A tryptophan, set in a loop just beyond a cysteine and a glycine, marked the site on peptide-methionine (R)-S-oxide reductase addressed by this antibody Fv. All structures were modeled, and all effects on binding are estimates without experimental testing.

Target sequence, possibly a single domain: MTQQKTEEEWRAVLTPEQFRVLRQKGTEMPYSGEYTKTREEGVYRCAGCQTPLYTSGTKFDACGWCSFYDAIPGAVGRHPDPDGHRVEIVCNACGGHLGHVFKGEGFGNPTDERHCVNSISLKFQPGDV

Starting Fv: VH: EVQLQQSGAELVKPGASVKLSCTASGFTITKYAIHWVKQRPEQGLEWIGRINPKSGNTKYDPKFQGKATITADTSSNSAYLQLSSLTSEDTAVYYCSRWSPGLLEDYWGQGTLVTVSA VL: DIQMTQSPSSLSASLGGKVTITCKASQDIDWYLAWYQHKPGKGPRLLIHYALFLQPGIPSRFSGSGSGRDYSFSISNLEPEDIATYYCLQSAGLFTFGGGTKLEIK

A model of the two together, with the target as the first chain:
């Protein structure tokens, strides 16, 4: 049986900026993220719950945030924003806010998707994938 | 060099249809979305829609659903805007444009004037 | 749909002066906003991406600021070639231009 953290428990283990983004659906400034331009091989895990979310093999440079064209299967959930135009992406394990996914932009990757992810929602684990 | 060459001006009657072309040179259109923008002198710029030429997927502003149809032909490296059931409100300059993701870079055609007159 | 309210609709200013244009979105757009210059007979020219960052070749007298729903664009040290209509464009959900601001030099 897995015990979910309360928002108070999350606040105790996350930095203030991690909490603002992961729990309060904030967005970091463009180009400010630690991993925006990272190219090393490895796995990107949820900064809150450590669930693997993305591999380096799907990372590409496309915007002022981390960009991935695909997630590890089952790791990332999608919720349309209230207006229906942007689609929020979350960690499926803890509900942590990751950012948004965009479809149909035409930049040639296999999925025609861009997962636009806040670096502060992620922790990078180097290693062969 | 990247260029988008648009077809020439059109003078058309109300109720007709018109099809405008946008031909790319300096790049292959399957690598970028192609957007269409309407410009009327007193109403400014309006985004019509876009196409991903590789897949054929389109998106439109709701105001142009049923009015505009965007297509592409990868063999001619071209995109098209068809406007149906023309009225005086459709009199405008129409631009095609290539927008990179995040709008970091863009390229614009020269515009095509469509005049709808009885 | 995301609405963009751009203010003012027109401006008059003196050479060497400064002007500021604002755009307000109907919801948070997280810096997914561009600023365009449009002159008659020419296609729109992209000045600023992600609300804050100048395009290559654009003079530093152009600037952008803001966050959330509220964004501003300024031109300092106005020059005659700055006579144009300026537009914001949101790209957070589909694409929506602001209503435009006609800039005149008096």
């Amino acid at each position: 049986m897995t015990q979910q953290k309360t928002e108070e428990e999350w606040r105790a283990v996350l930095t203030p900026e991690q909490f603002r983004v992961l729990r309060q659906k904030g967005t970091e400034m463009p180009y400010s993220g630690e991993y925006t331009k990272t190219r090393e091989e490895g796995v990107y895990r949820c900064a809150g719950c450590q669930t693997p979310l993305y591999t380096s093999g799907t990372k590409f440079d496309a915007c002022g945030w981390c960009s991935f064209y695909d997630a590890i299967p089952g790791a990332v959930g999608r919720h349309p924003d209230p207006d229906g135009h942007r689609v929020e992406i979350v960690c499926n394990a803890c509900g942590g806010h990751l950012g948004h996914v965009f479809k149909g932009e035409g930049f040639g990757n296999p999925t025609d998707e861009r997962h636009c992810v806040n670096s502060i929602s992620l922790k990078f684990q180097p290693g062969d994938v | 060099e990247v260029q988008l060459q648009q077809s020439g001006a059109e003078l058309v009657k109300p109720g007709a249809s018109v099809k405008l072309s946008c031909t790319a040179s300096g790049f292959t259109i399957t690598k970028y979305a192609i957007h269409w923008v309407k410009q009327r002198p007193e109403q400014g710029l309006e985004w019509i829609g876009r196409i991903n030429p590789k897949s054929g997927n389109t998106k439109y502003d709701p105001k142009f659903q049923g009015k505009a149809t965007i297509t592409a032909d990868t063999s001619s490296n071209s995109a098209y805007l068809q406007l149906s059931s023309l009225t005086s409100e459709d009199t405008a300059v129409y631009y095609c444009s290539r927008w990179s993701p995040g709008l970091l870079e863009d390229y614009w055609g020269q515009g095509t004037l469509v005049t709808v007159s009885a | 749909d995301i609405q963009m309210t751009q203010s003012p609709s027109s401006l008059s200013a003196s050479l060497g002066g400064k002007v500021t244009i604002t755009c307000k979105a109907s919801q948070d757009i997280d810096w997914y906003l561009a600023w365009y210059q449009h002159k008659p007979g020419k296609g729109p020219r992209l000045l600023i991406h992600y609300a804050l960052f100048l395009q290559p070749g654009i003079p530093s007298r152009f600037s952008g600021s803001g966050s959330g729903r509220d964004y501003s664009f300024s031109i300092s040290n106005l020059e005659p070639e700055d006579i144009a209509t300026y537009y914001c464009l949101q790209s957070a959900g589909l694409f929506t231009f602001g209503g435009g601001t006609k800039l005149e030099i008096k």

Residues were numbered sequentially along each chain rather than by an antibody convention. The best design at any point served as the template, beginning with the starting Fv.

The first variant combined heavy R50F and light G93V. Heavy Arg50 in CDR-H2 had hydrogen-bonded to the backbone of target Gly104, while light Gly93 in CDR-L3 grazed target His85. As a result of these mutations, predicted affinity decreased. No reliable binding pose emerged, and neither mutation could be singled out.

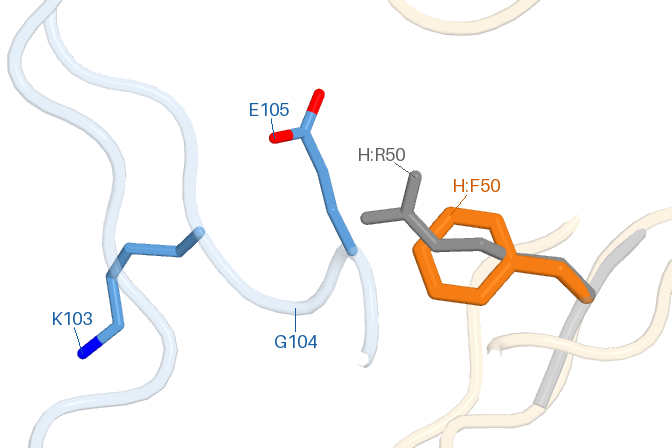
Heavy R50F overlaid on the template pose, with the old side chain in gray, the new in orange and target Lys103, Gly104 and Glu105 in blue. In every panel, a dashed line is a polar contact in that particular model; a bond that most other predictions lack is treated as absent in the text.

Light Y50K replaced a CDR-L2 tyrosine that lay against target Pro30, Tyr31, Cys63, Gly64 and Trp65 and hydrogen-bonded to the Gly64 backbone. Against the target, this variant was predicted to perform on par with the template. Lysine retained only the Pro30, Cys63 and Trp65 contacts, but heavy Asn52 gained packing on target Gly106 and heavy Leu104 on target Cys63. These gains and lysine's long aliphatic stem may have compensated for the ring.

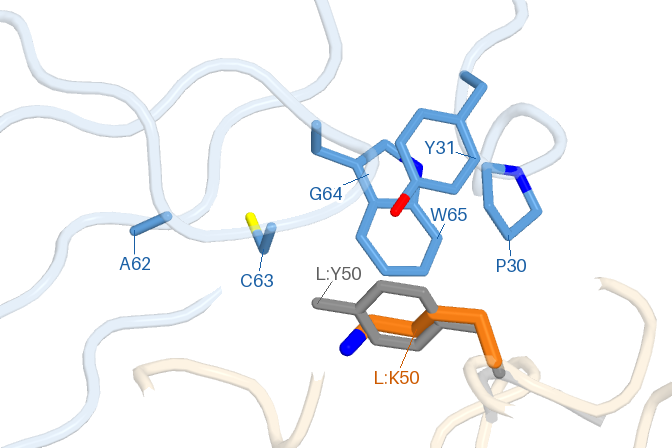
Light Y50K with target Pro30, Tyr31 and Ala62 through Trp65.

Light W31Y altered the CDR-L1 tryptophan that covered target Thr27, Glu28, Met29 and Pro30. Our model estimated that it greatly diminished binding. The pose became uncertain, suggesting that a single ring could not replace the broad indole along this loop.

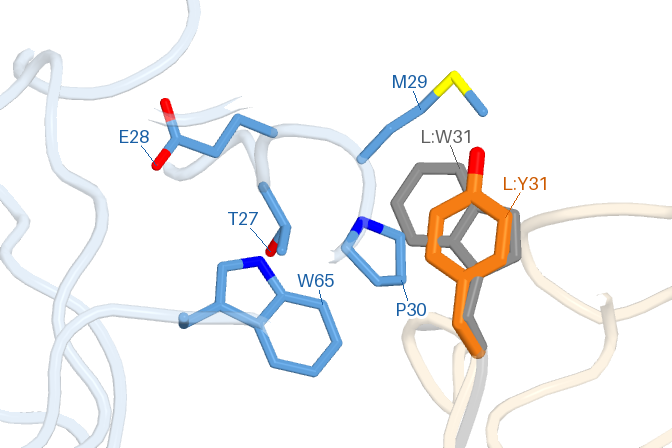
Light W31Y overlaid on the template pose, with target Thr27 through Pro30 and Trp65.

Heavy R50T shortened the side chain that bonded to the target Gly104 backbone. Given this mutation, the variant was expected to roughly equal the template in binding. Threonine made no stable target contact, and light His49 lost its hydrogen bond to target Tyr31, so both bonds appeared dispensable.

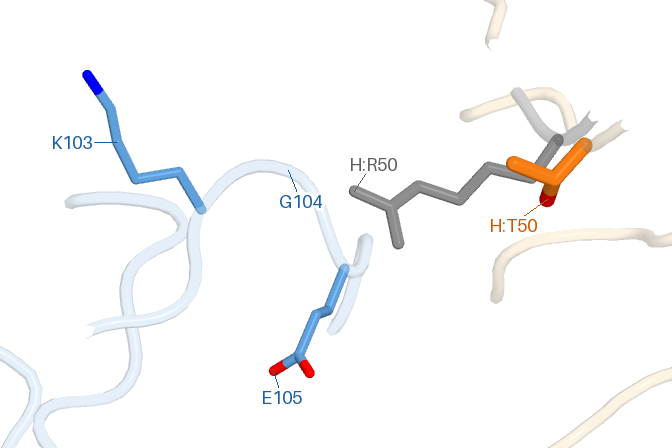
Heavy R50T with target Lys103, Gly104 and Glu105.

Light D30Y/L52T changed Asp30 in CDR-L1, which packed against and hydrogen-bonded to target Thr27 and formed a salt bridge with target Arg86, and Leu52 in CDR-L2, which brushed target Met29. For this variant, the computed strength of binding shrank sharply. No dependable pose was found. Loss of the charge pair was a plausible cause, although it was not tested alone.

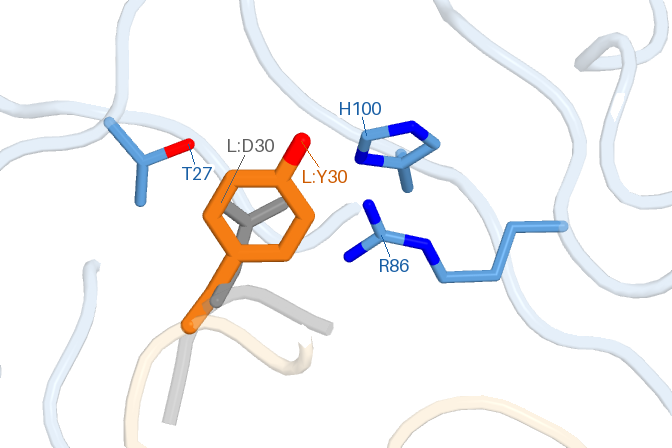
Light D30Y with target Thr27, Arg86 and His100.

Light L52R placed a charge where leucine had marginal contact with target Met29. The variant's predicted affinity was similar to the template's. Arginine also only skimmed Met29, consistent with a peripheral position that had room for a long, flexible side chain.

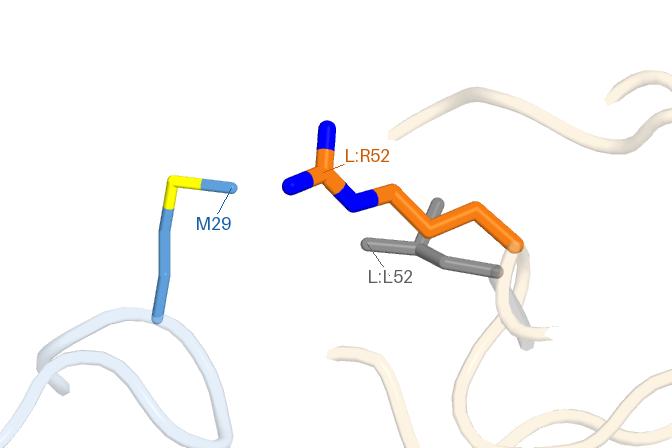
Light L52R beside target Met29.

Light Y32K/L94K replaced Tyr32 in CDR-L1, which rested on target Trp65 and Phe102, and Leu94 in CDR-L3, which rested on target His85. With these mutations, modeled affinity fell. The Fv could not be placed with confidence. Either lysine may have been a poor partner for those rings, particularly with positively charged target Arg86 nearby.

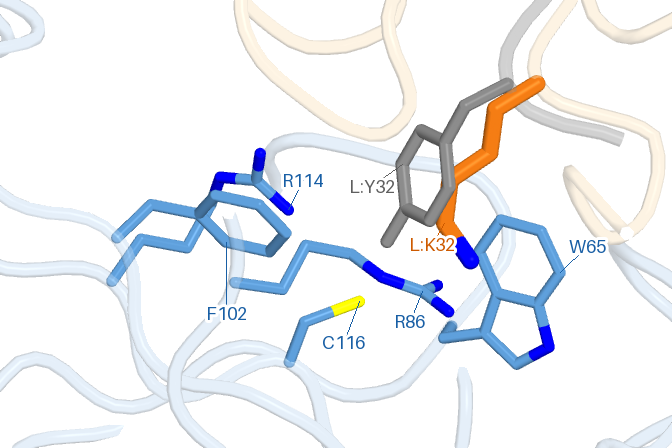
Light Y32K with target Trp65, Arg86, Phe102 and Arg114.

Heavy N52D made an acid of the CDR-H2 asparagine that hydrogen-bonded to target Asp112. The variant was predicted to bind about as well as the template. The new aspartate sat near the like charge of Asp112, and heavy Tyr32 lost its backbone hydrogen bond to target Gly106, while light Leu52 gained packing on target Met29. The contacts did not readily explain this tolerance.

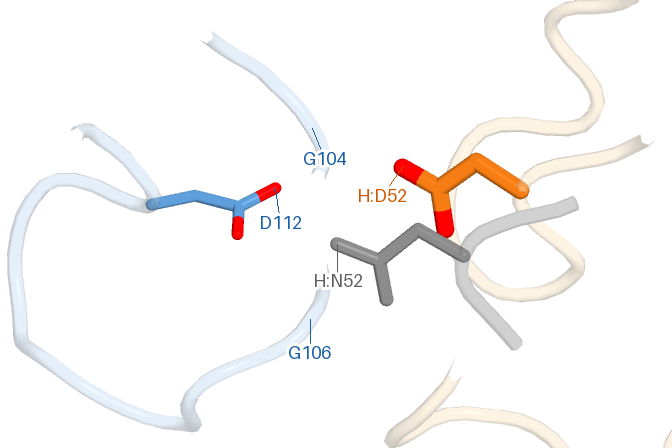
Heavy N52D with target Gly104, Gly106 and Asp112.

Heavy R50Q and light H49W together replaced the arginine bonded to target Gly104 and the framework histidine bonded to target Tyr31. Our model estimated that the pair weakened binding severely. It yielded no trustworthy pose. Because heavy R50T had lost both bonds harmlessly, crowding by tryptophan seemed a likelier cause, though an unproven one.

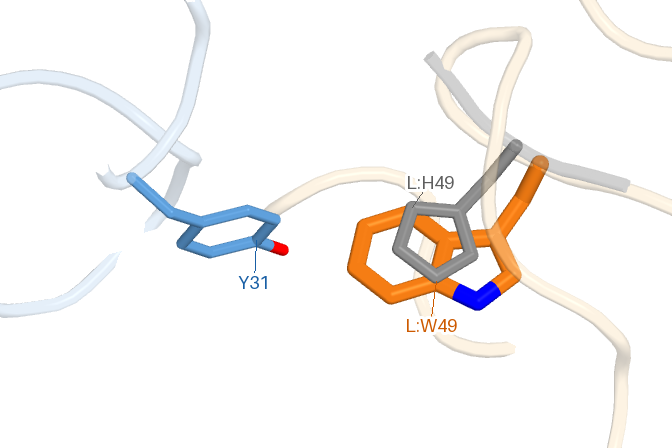
Light H49W overlaid on the template pose, beside target Tyr31.

Light D30N/L52F neutralized the aspartate that engaged target Thr27 and Arg86 and enlarged the leucine bordering target Met29. The variant was expected to fall far short of the template in binding. Its pose was unresolved. Asparagine preserves aspartate's shape but cannot form a salt bridge, which again pointed to the charge without excluding an effect of phenylalanine.

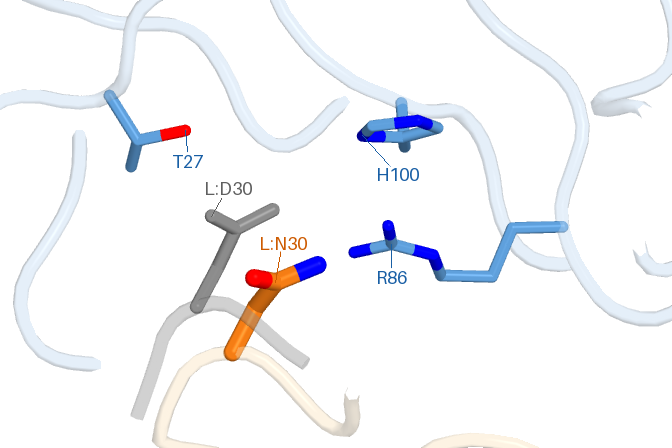
Light D30N with target Thr27, Arg86 and His100.

Heavy A33M/R50M changed Ala33 in CDR-H1, in slight contact with target Glu105 and Gly106, along with the arginine bonded to target Gly104. For this pair, predicted binding strength declined. No convincing pose remained. The longer side chain at heavy position 33 may have crowded the target loop, but its effect was not isolated.

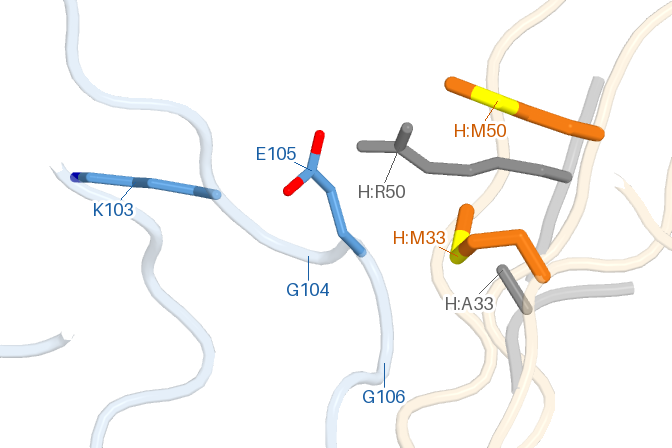
Heavy A33M/R50M with target Lys103 through Gly106.

Heavy Y32F was paired with light Y50H. The heavy tyrosine, in CDR-H1, shared a backbone-to-backbone hydrogen bond with target Gly106; the light tyrosine spanned target Pro30, Tyr31 and Cys63 through Trp65, bonding to Gly64. Computed affinity was higher than the template's, and this variant became the new template. Both replacements preserved those interactions. Heavy Asn52 gained packing on target Gly106 and heavy Pro101 on target Ala62 and Arg114, while light His49 lost its bond to target Tyr31. Slightly smaller rings may have let the heavy chain settle closer, though neither mutation could be credited alone.

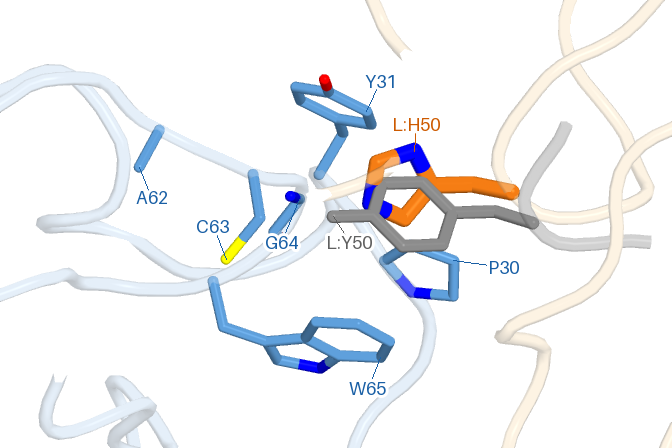
Light Y50H with target Pro30, Tyr31 and Ala62 through Trp65.

Heavy P101R/G102R altered CDR-H3, where proline nestled against target Ala62, Phe107 and Arg114 and glycine grazed target Ala62 and Cys63. As a result, predicted affinity dropped. Heavy Arg101 contacted target Phe102, Glu105 and Arg114, forming a salt bridge with Glu105, and heavy Arg102 packed against target Ala62 and Phe107, with a backbone bond to Ala62. Repulsion from Arg114 or a change in loop shape may have outweighed these additions.

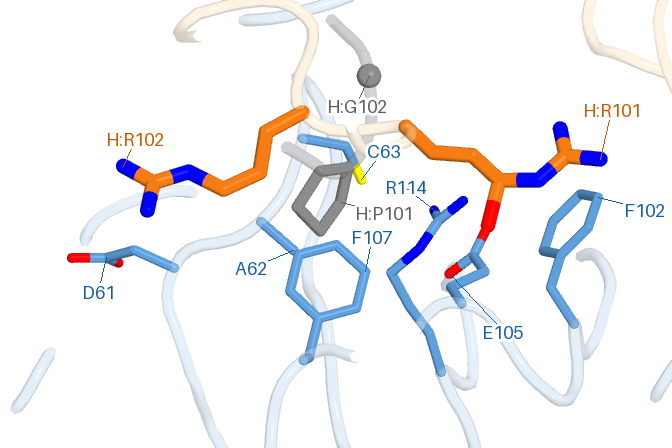
Heavy P101R/G102R with target Ala62, Cys63, Phe102, Glu105, Phe107 and Arg114.

Heavy F32H/L104S replaced the phenylalanine whose backbone bonded to target Gly106 and a CDR-H3 leucine at the fringe of target Tyr31, Ala62 and Cys63. Against the target, the variant was predicted to outperform the template, and it was carried forward. Histidine kept the backbone bond, and serine remained only loosely in touch with Tyr31 and Ala62. Both changes increased polarity, but the contacts offered no clear reason for the gain.

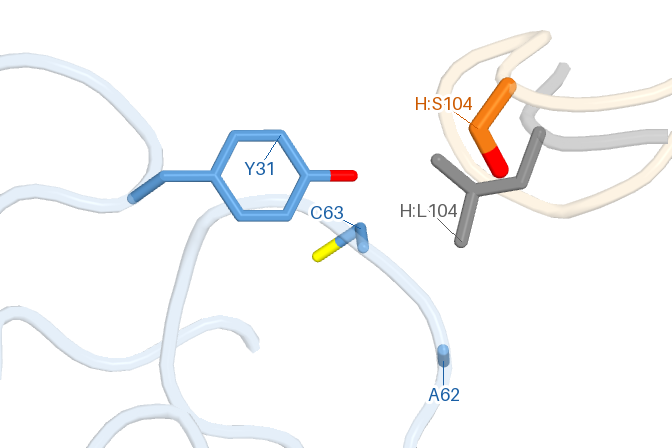
Heavy L104S with target Tyr31, Ala62 and Cys63.

Heavy P101R alone replaced the proline seated on target Ala62, Phe107 and Arg114. Our model estimated that it diminished binding, and the template was retained. Arginine packed only against Phe107 and again approached the positive charge of Arg114, while heavy Arg50 lost packing on target Glu105. This patch appeared to suit a compact, uncharged residue.

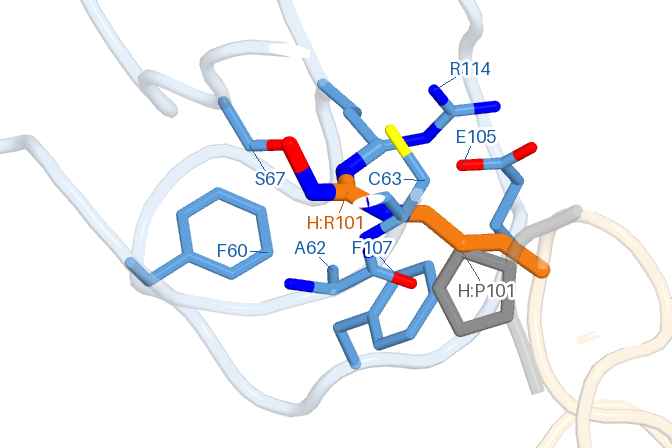
Heavy P101R with target Ala62, Glu105, Phe107 and Arg114.

Light Y32F/L52S removed the hydroxyl from the tyrosine lying on target Trp65 and Phe102 and shortened the leucine near target Met29. Given these mutations, the variant was expected to bind less well than the template. Phenylalanine kept both aromatic contacts, whereas serine had no consistent partner. Either the hydroxyl or a longer side chain beside Met29 may have mattered.

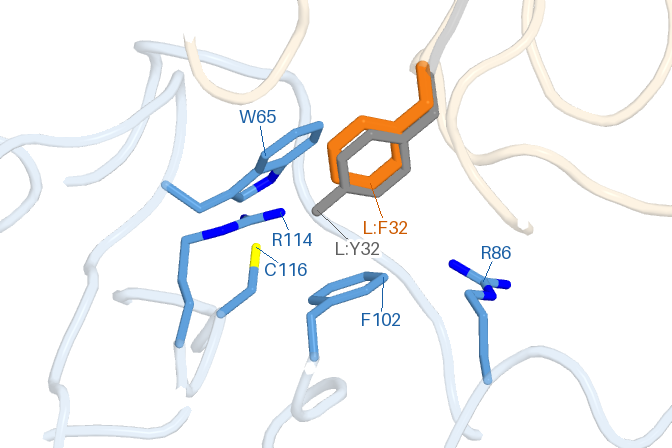
Light Y32F with target Trp65, Arg86, Phe102 and Arg114.

Heavy A33P changed the alanine that lay just within reach of target Glu105 and Gly106. For this variant, the predicted strength of binding grew, and it became the template. Proline packed against target Glu105 and Phe107, although heavy Arg50 lost its contact with Glu105 and a hydrogen bond to the target Lys103 backbone. The compact ring probably filled space and stiffened CDR-H1 without the reach of methionine.

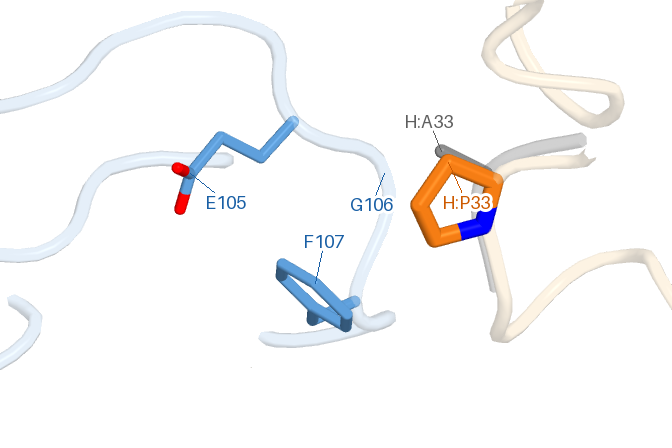
Heavy A33P with target Glu105, Gly106 and Phe107.

The best design overall carried heavy Y32H/A33P/L104S and light Y50H. It had a confidently modeled interface and was predicted to bind far better than the starting Fv.

Final Fv: VH: EVQLQQSGAELVKPGASVKLSCTASGFTITKHPIHWVKQRPEQGLEWIGRINPKSGNTKYDPKFQGKATITADTSSNSAYLQLSSLTSEDTAVYYCSRWSPGLSEDYWGQGTLVTVSA VL: DIQMTQSPSSLSASLGGKVTITCKASQDIDWYLAWYQHKPGKGPRLLIHHALFLQPGIPSRFSGSGSGRDYSFSISNLEPEDIATYYCLQSAGLFTFGGGTKLEIK

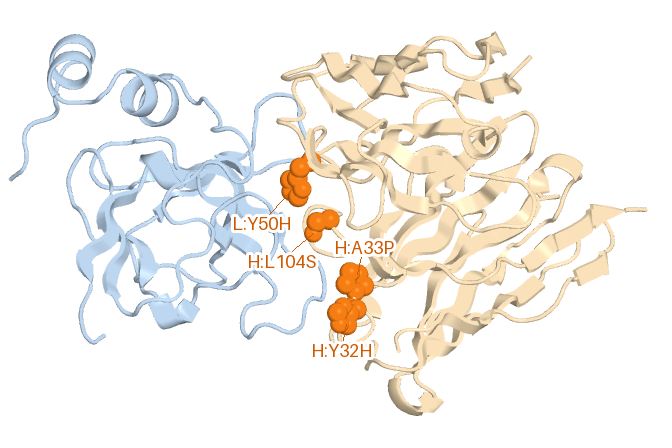
The final complex, with the target in pale blue, the Fv in pale orange and side chains differing from the start as orange spheres.

On the light chain, the predictions favored Trp31 across target Thr27 through Pro30 and, on evidence from paired mutations, acidic Asp30 facing target Arg86 and Tyr32 against target Trp65. Light position 50 accepted tyrosine or lysine, but the best design used histidine, a small ring that both packed and bonded to target Gly64, with light Phe53 alongside on target Pro30 and Tyr31.

On the heavy chain, they favored compact prolines at positions 33 and 101 against target Phe107. The backbone bond from heavy position 32 to target Gly106 was compatible with tyrosine, phenylalanine or histidine, while heavy Arg50 and the bulk of heavy Leu104 appeared dispensable. The predictions argued against replacing light Trp31 with a smaller ring or placing arginine at heavy position 101 near target Arg114. More tentatively, they disfavored neutralizing light Asp30, introducing lysines at light positions 32 and 94, and adding large side chains at light position 49 or heavy position 33.